Designing a nanobody against a DUF2218 domain-containing protein

A surface that mixes charged and nonpolar side chains poses a double problem: a binder must cover the oily patches while compensating any polar groups it removes from water. The site considered here, on a DUF2218 domain-containing protein from Microbacteriaceae, was of this kind. All structures and effects described came from a predictive model, and real binding may differ.

Target sequence: MLALTATVRPTDSSLPLVLLRERLHRFEHVPVAPNRTMVLIQGVGRVLVRDEVTTLRLDAVARYEDMLDTIRAVITKEVAGSVLPESRDGLTLTWERPHTVPVELR

Starting nanobody sequence: QVQLQESGGGLVQAGGSLRLSCAASGSISDVYNMTWYRQAPGKQREWVATMLPSGRKNYASSVEGRFTLSRDNAKNTVYLQMNSLKPEDTAVYYCNLLTSSGDYWGQGTQVTVSS

A model of the two together, with the target as the first chain:
């Protein structure tokens, strides 16, 4: 199991973060806790979306690197698509390789 | 806007073969993956196989070794070669295209495998 964690924060208002939450719900998904949603990309992997109020944390897992790269590409494009073209409101996206993954992904 | 059309379904005896096609048309954005699902009457939809942009192909354990994905980029078509068919493979087969602009589904093609 390979893992990658995205942290997404607003630069200004929280509107782009709200839009990102809505865009992520276009994928097959199930709530697993009040602020945690499992997004399923069948045949590729899973993403646990943790809503931490002013931050979204996205923990992606997949079996192979090219599958994880696909998830990274998906998240990157969904983040970009959540920012209105002429708005100063944006999102920052940072990635890291976690040492451990949340229990919901094990 | 993308339109998907499945074809190639039909009635076949157990042990036989069919090749399903999923042809895509319209404005195609960046493709994240292409997936086949199937749904038998009274059952939940079941994942069958997925093709990634890298060309990697992943299969459900129930079809591994019997089903093979392939692609014709010139025709914007993905194929599912189904060999050694069993009555349990009887279902409506759907193709799904996940892209940067949306999640697109075909209308399905019926596969019926008689014993």
């Amino acid at each position: 199991m390979l893992a990658l964690t995205a942290t997404v924060r607003p630069t200004d208002s929280s509107l782009p973060l709200v839009l990102l939450r809505e865009r992520l719900h276009r994928f097959e998904h199930v709530p697993v806790a009040p602020n945690r949603t499992m997004v399923l990309i069948q045949g590729v992997g899973r993403v646990l979306v943790r809503d931490e109020v002013t931050t979204l944390r996205l923990d992606a897992v997949a079996r192979y690197e090219d599958m994880l790269d696909t998830i990274r590409a998906v998240i990157t494009k969904e983040v970009a698509g959540s920012v209105l073209p002429e708005s100063r409101d944006g999102l920052t996206l940072t990635w890291e390789r976690p040492h451990t993954v949340p229990v919901e992904l094990r | 806007q993308v339109q998907l059309q499945e074809s190639g379904g039909g009635l076949v005896q157990a042990g036989g073969s069919l090749r399903l096609s999923c042809a895509a048309s319209g404005s195609i954005s960046d493709v994240y993956n292409m997936t086949w699902y199937r749904q038998a009457p009274g059952k939940q939809r079941e994942w069958v196989a997925t093709m990634l942009p890298s060309g990697r192909k992943n299969y459900a354990s129930s079809v591994e070794g019997r089903f093979t994905l392939s692609r014709d980029n010139a025709k914007n078509t993905v194929y599912l070669q189904m060999n050694s068919l069993k009555p349990e493979d009887t279902a409506v087969y759907y193709c799904n295209l996940l892209t940067s602009s949306g999640d697109y589904w075909g209308q399905g093609t019926q596969v019926t495998v008689s014993s």

Residues are numbered sequentially along each chain, without an antibody numbering scheme. Initially, the binder's first loop, CDR1, faced target Val44, Val74 and Lys77. CDR2 lay across target Gln42 to Val44 and Tyr64, Asp66 and Met67, while CDR3 reached target Phe27 and Lys77. Each trial changed binder residues in the best design so far, called the reference, and was compared with it.

1. Tyr32 to Asn in CDR1 and Ser100 to Asn in CDR3 made a much poorer predicted binder. Tyr32 had rested against target Val74 and Lys77, and Ser100 against Lys77. The variant could not be placed reliably. A small amide may have been unable to replace the ring's broad surface, although either change could have been responsible.

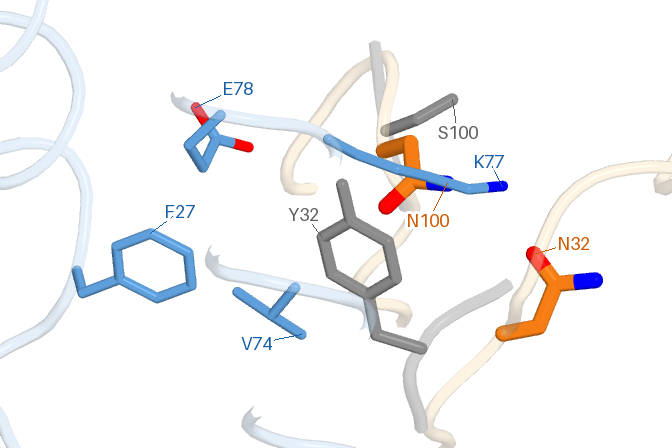
Tyr32 to Asn and Ser100 to Asn, overlaid on the reference pose near target Val74 and Lys77, with old side chains gray, new ones orange and target residues blue. The close-ups each come from a single predicted structure, whose polar contacts are dashed; the text counts only contacts that most of the models share.

2. With Thr50 to Gln and Asn58 to Lys in CDR2, predicted affinity decreased sharply. The original residues had hydrogen-bonded to the target backbone at Gln42 and Gly43, respectively. Such bonds demand precise distances, which longer side chains probably could not meet, and no dependable pose emerged.

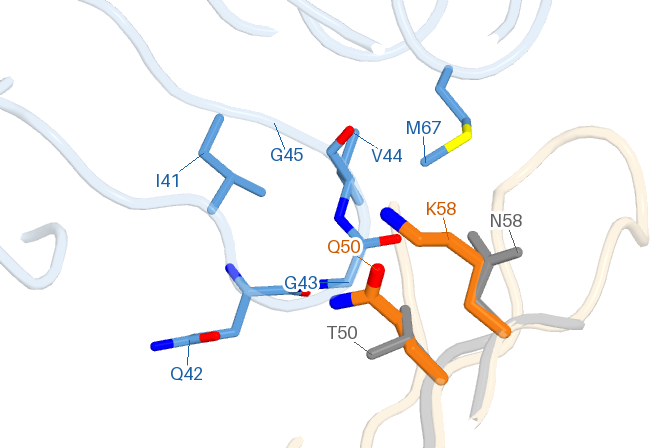
Thr50 to Gln and Asn58 to Lys, overlaid on the reference pose near target Gln42 and Gly43.

3. Ser54 to Arg and Arg56 to Trp in CDR2, with Leu98 to Val in CDR3, had a strongly negative predicted effect. Target Asp66 had formed a hydrogen bond with Ser54 and a salt bridge with Arg56, while Leu98 had touched target Phe27. The variant's position was uncertain; disrupting both partners of Asp66 was one plausible cause.

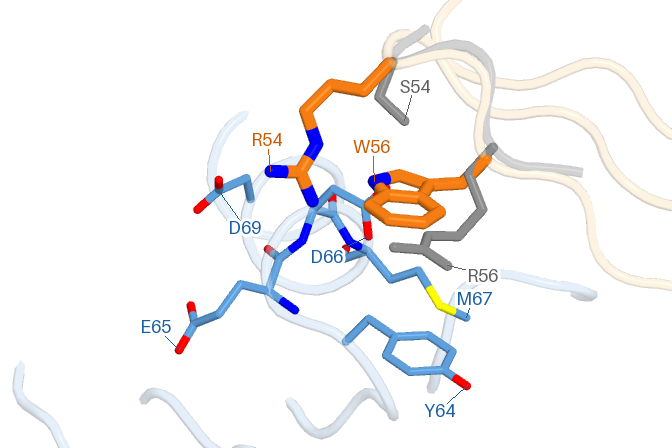
Ser54 to Arg and Arg56 to Trp, overlaid on the reference pose near target Tyr64, Asp66 and Met67.

4. Tyr32 to Phe, Pro53 to Leu in CDR2 and Ser100 to Tyr left predicted affinity essentially unchanged. Phe32 kept the tyrosine's contacts and added target Ala73, and Tyr100 still met target Lys77. Leu53 lost the proline's slight contact with target Thr70. The starting design remained the reference.

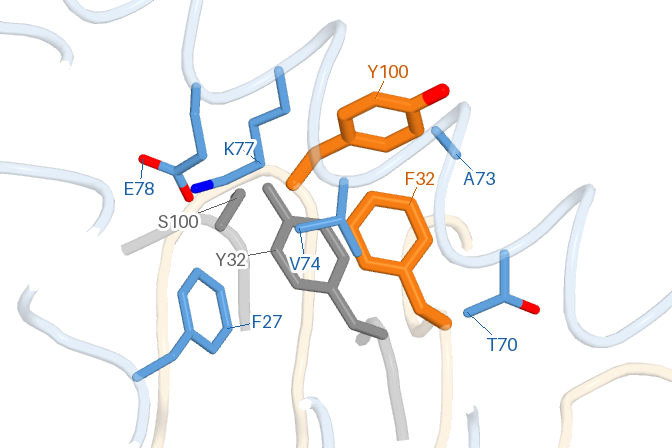
Tyr32 to Phe and Ser100 to Tyr beside target Ala73, Val74 and Lys77.

5. Tyr32 to Phe with Leu98 to Asp made the modelled interaction much stronger. Phe32 again covered target Ala73, Val74 and Lys77. Position 98 traded packing against target Phe27 for a salt bridge with Lys77, despite the nearby negative charge of target Glu78. Binder Asp103 also gained a salt bridge, with target Arg26. These charge pairs offered a likely explanation, though neither change was tested alone. Both entered the reference.

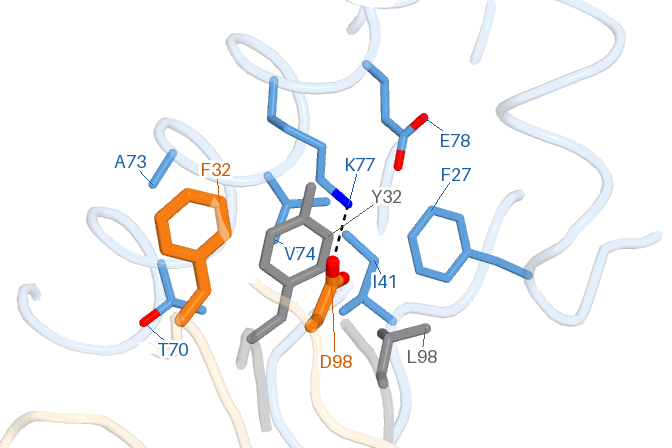
Tyr32 to Phe and Leu98 to Asp near target Phe27, Val74, Lys77 and Glu78.

6. Leu52 to Thr in CDR2 was far inferior by the computed score. Leucine had packed against target Asp66 and Met67, and no reliable pose was found without it. The shorter, more polar threonine presumably covered that surface poorly.

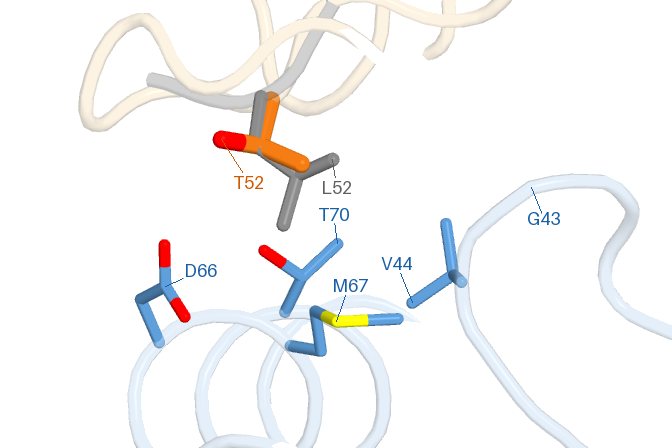
Leu52 to Thr, overlaid on the reference pose near target Asp66 and Met67.

7. After Phe32 to Leu and Asp103 to Asn in CDR3, predicted affinity decreased steeply. One change removed the flat ring from target Ala73, Val74 and Lys77; the other neutralized the partner of target Arg26. Either loss might explain why the model could not settle on a complex.

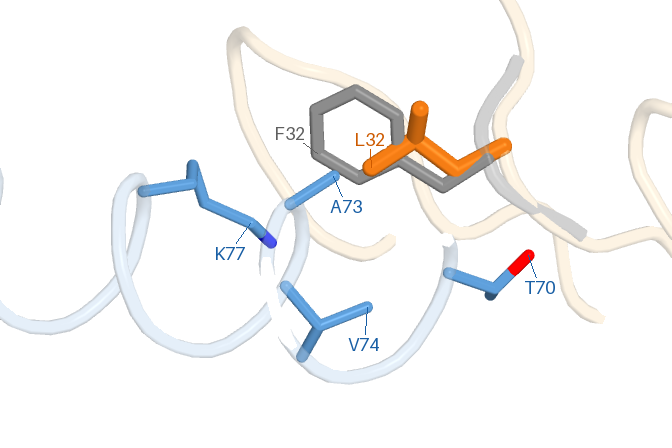
Phe32 to Leu, overlaid on the reference pose near target Ala73, Val74 and Lys77.

8. The predicted effect of Leu52 to Lys was strongly negative. Although lysine might in principle have paired with target Asp66, no convincing pose formed. Leucine's nonpolar contact with target Met67 apparently mattered more than an extra charge.

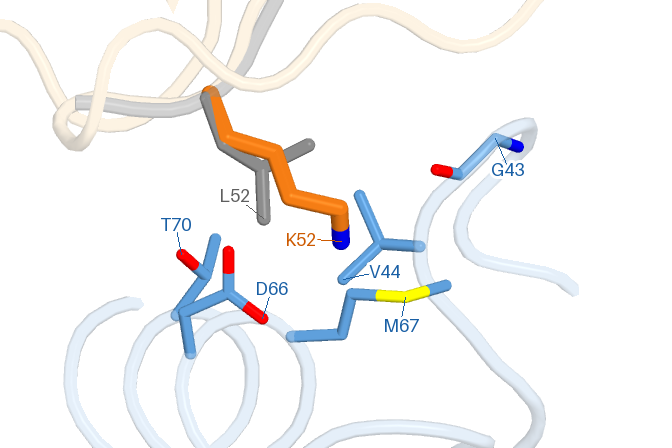
Leu52 to Lys, overlaid on the reference pose near target Asp66 and Met67.

9. Thr50 to Ser with Pro53 to Leu gave a far poorer predicted binder. Thr50 had bonded to the backbone of target Gln42 and packed against Gly43, whereas Pro53 had only grazed target Thr70. The variant's placement was unresolved. Since Leu53 had been tolerated in trial 4, albeit with other changes, suspicion fell on the loss of threonine's methyl group, which may have oriented its hydroxyl.

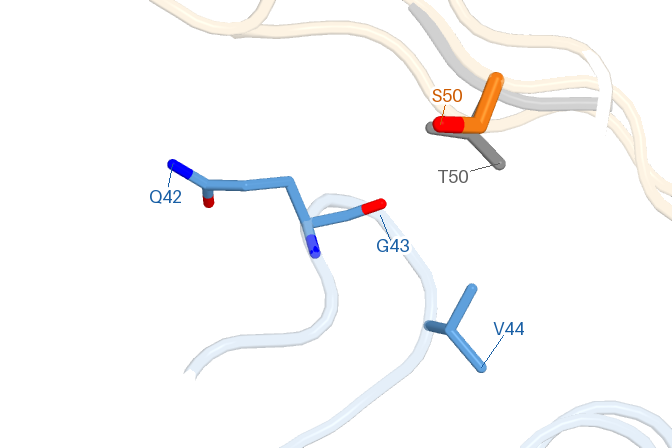
Thr50 to Ser, overlaid on the reference pose near target Gln42 and Gly43.

10. Leu52 to Phe, Arg56 to Lys and Gly102 to Lys in CDR3 made the modelled interaction much weaker. Leu52 and Arg56 had both contacted target Asp66 and Met67, while Gly102 had brushed target Lys77. A bulkier ring, loss of arginine's forked charged group, or repulsion from Lys77 could each have contributed; without a trustworthy pose, they could not be distinguished.

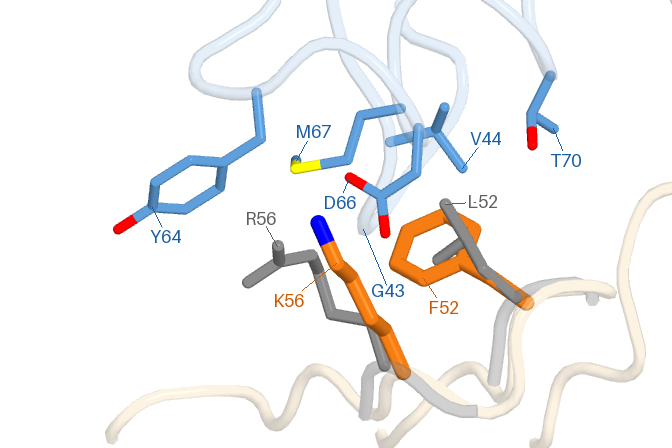
Leu52 to Phe and Arg56 to Lys, overlaid on the reference pose near target Tyr64, Asp66 and Met67.

11. Leu52 to Gln greatly decreased predicted affinity. It put an amide where leucine had met target Asp66 and Met67, and left the pose uncertain. Together with the threonine and lysine variants, it suggested that this position needed a nonpolar side chain of about leucine's shape.

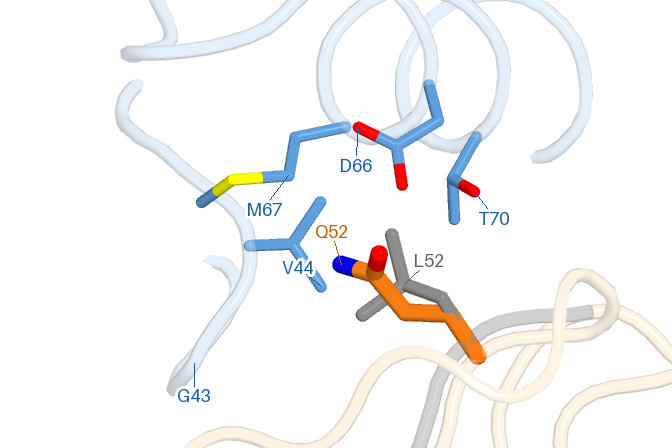
Leu52 to Gln, overlaid on the reference pose near target Asp66 and Met67.

12. Pro53 to Gln, Asp98 to Tyr and Asp103 to Leu were together far inferior by the computed score. Tyr98 packed against target Phe27 and Val74 and hydrogen-bonded to Glu78, and binder Ser100 gained a backbone hydrogen bond with target Lys77. However, Gln53 and Leu103 made no lasting contact, and the salt bridges to Lys77 and Arg26 vanished. The new contacts seemingly could not repay that loss.

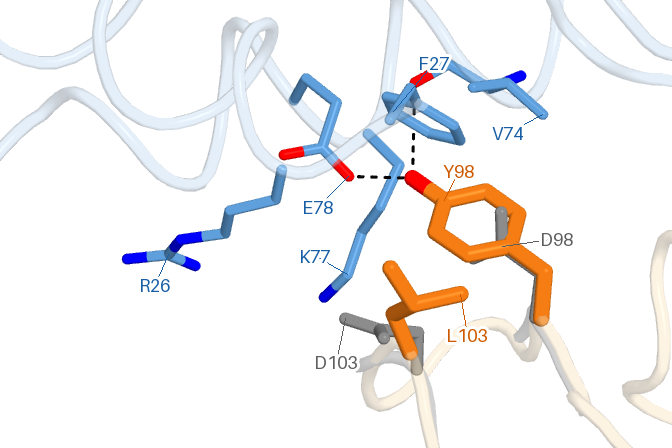
Asp98 to Tyr and Asp103 to Leu near target Arg26, Phe27, Lys77 and Glu78.

13. With Asp30 to Arg in CDR1, predicted affinity increased. Asp30 had paired with target Lys77 in the starting design but had no persistent contact in the reference. Arginine only skimmed target Ala73, so the contacts did not explain the gain. The change was carried forward.

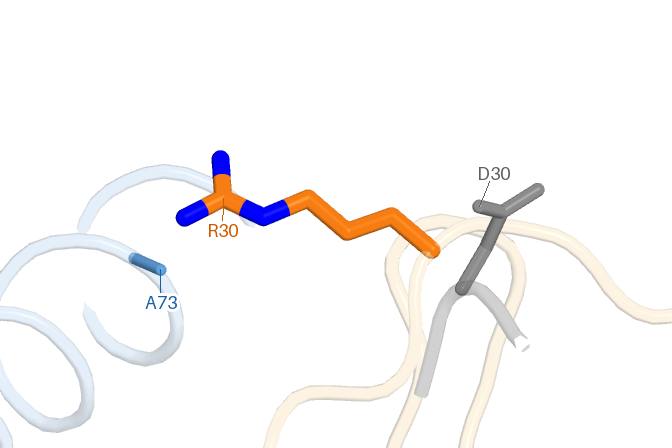
Asp30 to Arg beside target Ala73.

14. Ser54 to Asn made the modelled interaction much weaker. Asparagine kept the hydrogen bond to target Asp66 but lost serine's packing against it. A donor alone was apparently insufficient, perhaps because only a small side chain fitted closely here.

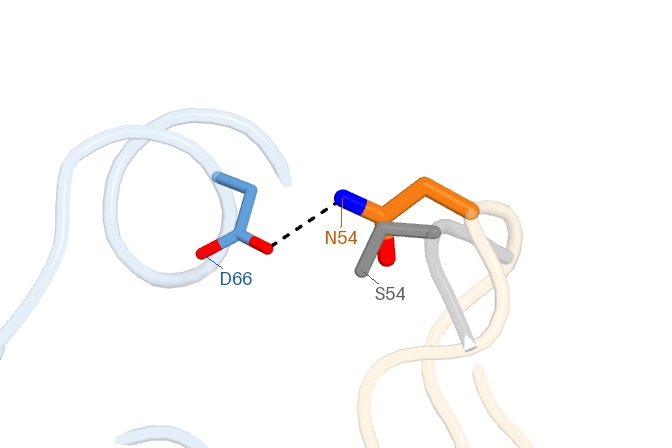
Ser54 to Asn beside target Asp66.

15. Phe32 to Tyr with Asp98 to His had a large negative predicted effect. Tyr32 preserved the ring's contacts. Asp98 had by now bridged both target Arg26 and Lys77; histidine instead hydrogen-bonded to Lys77 and packed against target Phe27 and Val74. Binder Asp103 also lost Arg26, and binder Ser54 lost its packing against target Asp66. The missing negative charge was the likelier cause, although it was not isolated.

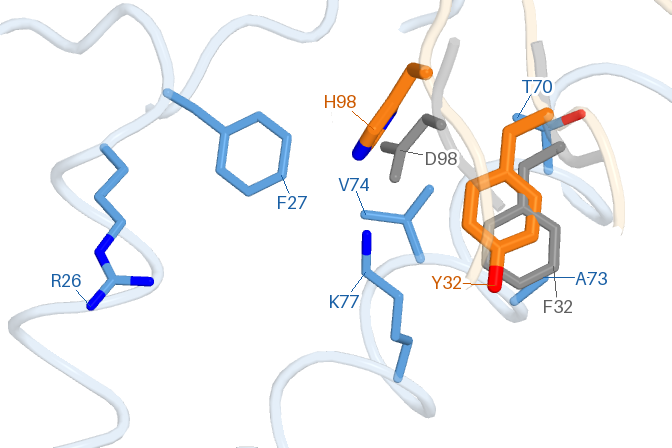
Phe32 to Tyr and Asp98 to His near target Arg26, Phe27, Val74 and Lys77.

16. Asn33 to Met in CDR1, Pro53 to Gly and Ser101 to Lys in CDR3 produced a better predicted binder. Asn33 had only grazed target Val44, Thr70 and Val74, whereas methionine packed against target Phe27 and Ile41. Positions 53 and 101 had no stable contact before or after. Binder Leu52 gained target Thr70, while binder Thr50 lost its packing against target Gly43. Added nonpolar contact plausibly helped, but the credit could not be divided. All three changes were kept.

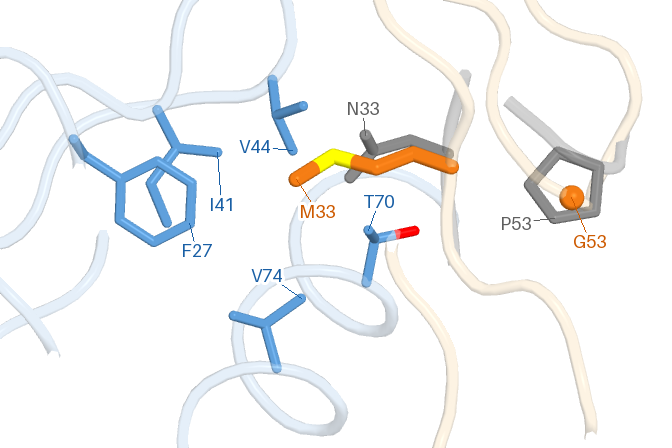
Asn33 to Met and Pro53 to Gly near target Phe27, Ile41 and Thr70.

The design from trial 16 was the best overall, a far better predicted binder than the start, with a confidently modelled interface. It carried Arg30, Phe32, Met33, Gly53, Asp98 and Lys101.

Final sequence: QVQLQESGGGLVQAGGSLRLSCAASGSISRVFMMTWYRQAPGKQREWVATMLGSGRKNYASSVEGRFTLSRDNAKNTVYLQMNSLKPEDTAVYYCNLDTSKGDYWGQGTQVTVSS

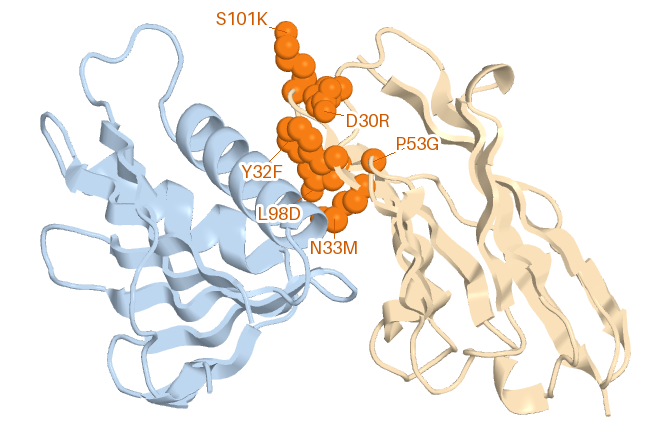
The final complex, with the target pale blue, the binder pale orange and side chains differing from the start as orange spheres.

For this target, the predictions favored acidic side chains at binder positions 98 and 103, facing target Arg26 and Lys77. They favored an aromatic ring at 32 against target Ala73, Val74 and Lys77 and, more tentatively, methionine at 33 against target Phe27 and Ile41. In CDR2 they favored the original interface residues: Thr50 and Asn58 for the target backbone at Gln42 and Gly43, Leu52 against target Met67, and Ser54 and Arg56 around target Asp66. Framework Trp47 also covered Gln42 and Gly43 but was never varied. The changes to avoid, by these predictions, were polar replacements at 52, a larger side chain at 54 and combinations that removed the CDR3 aspartates.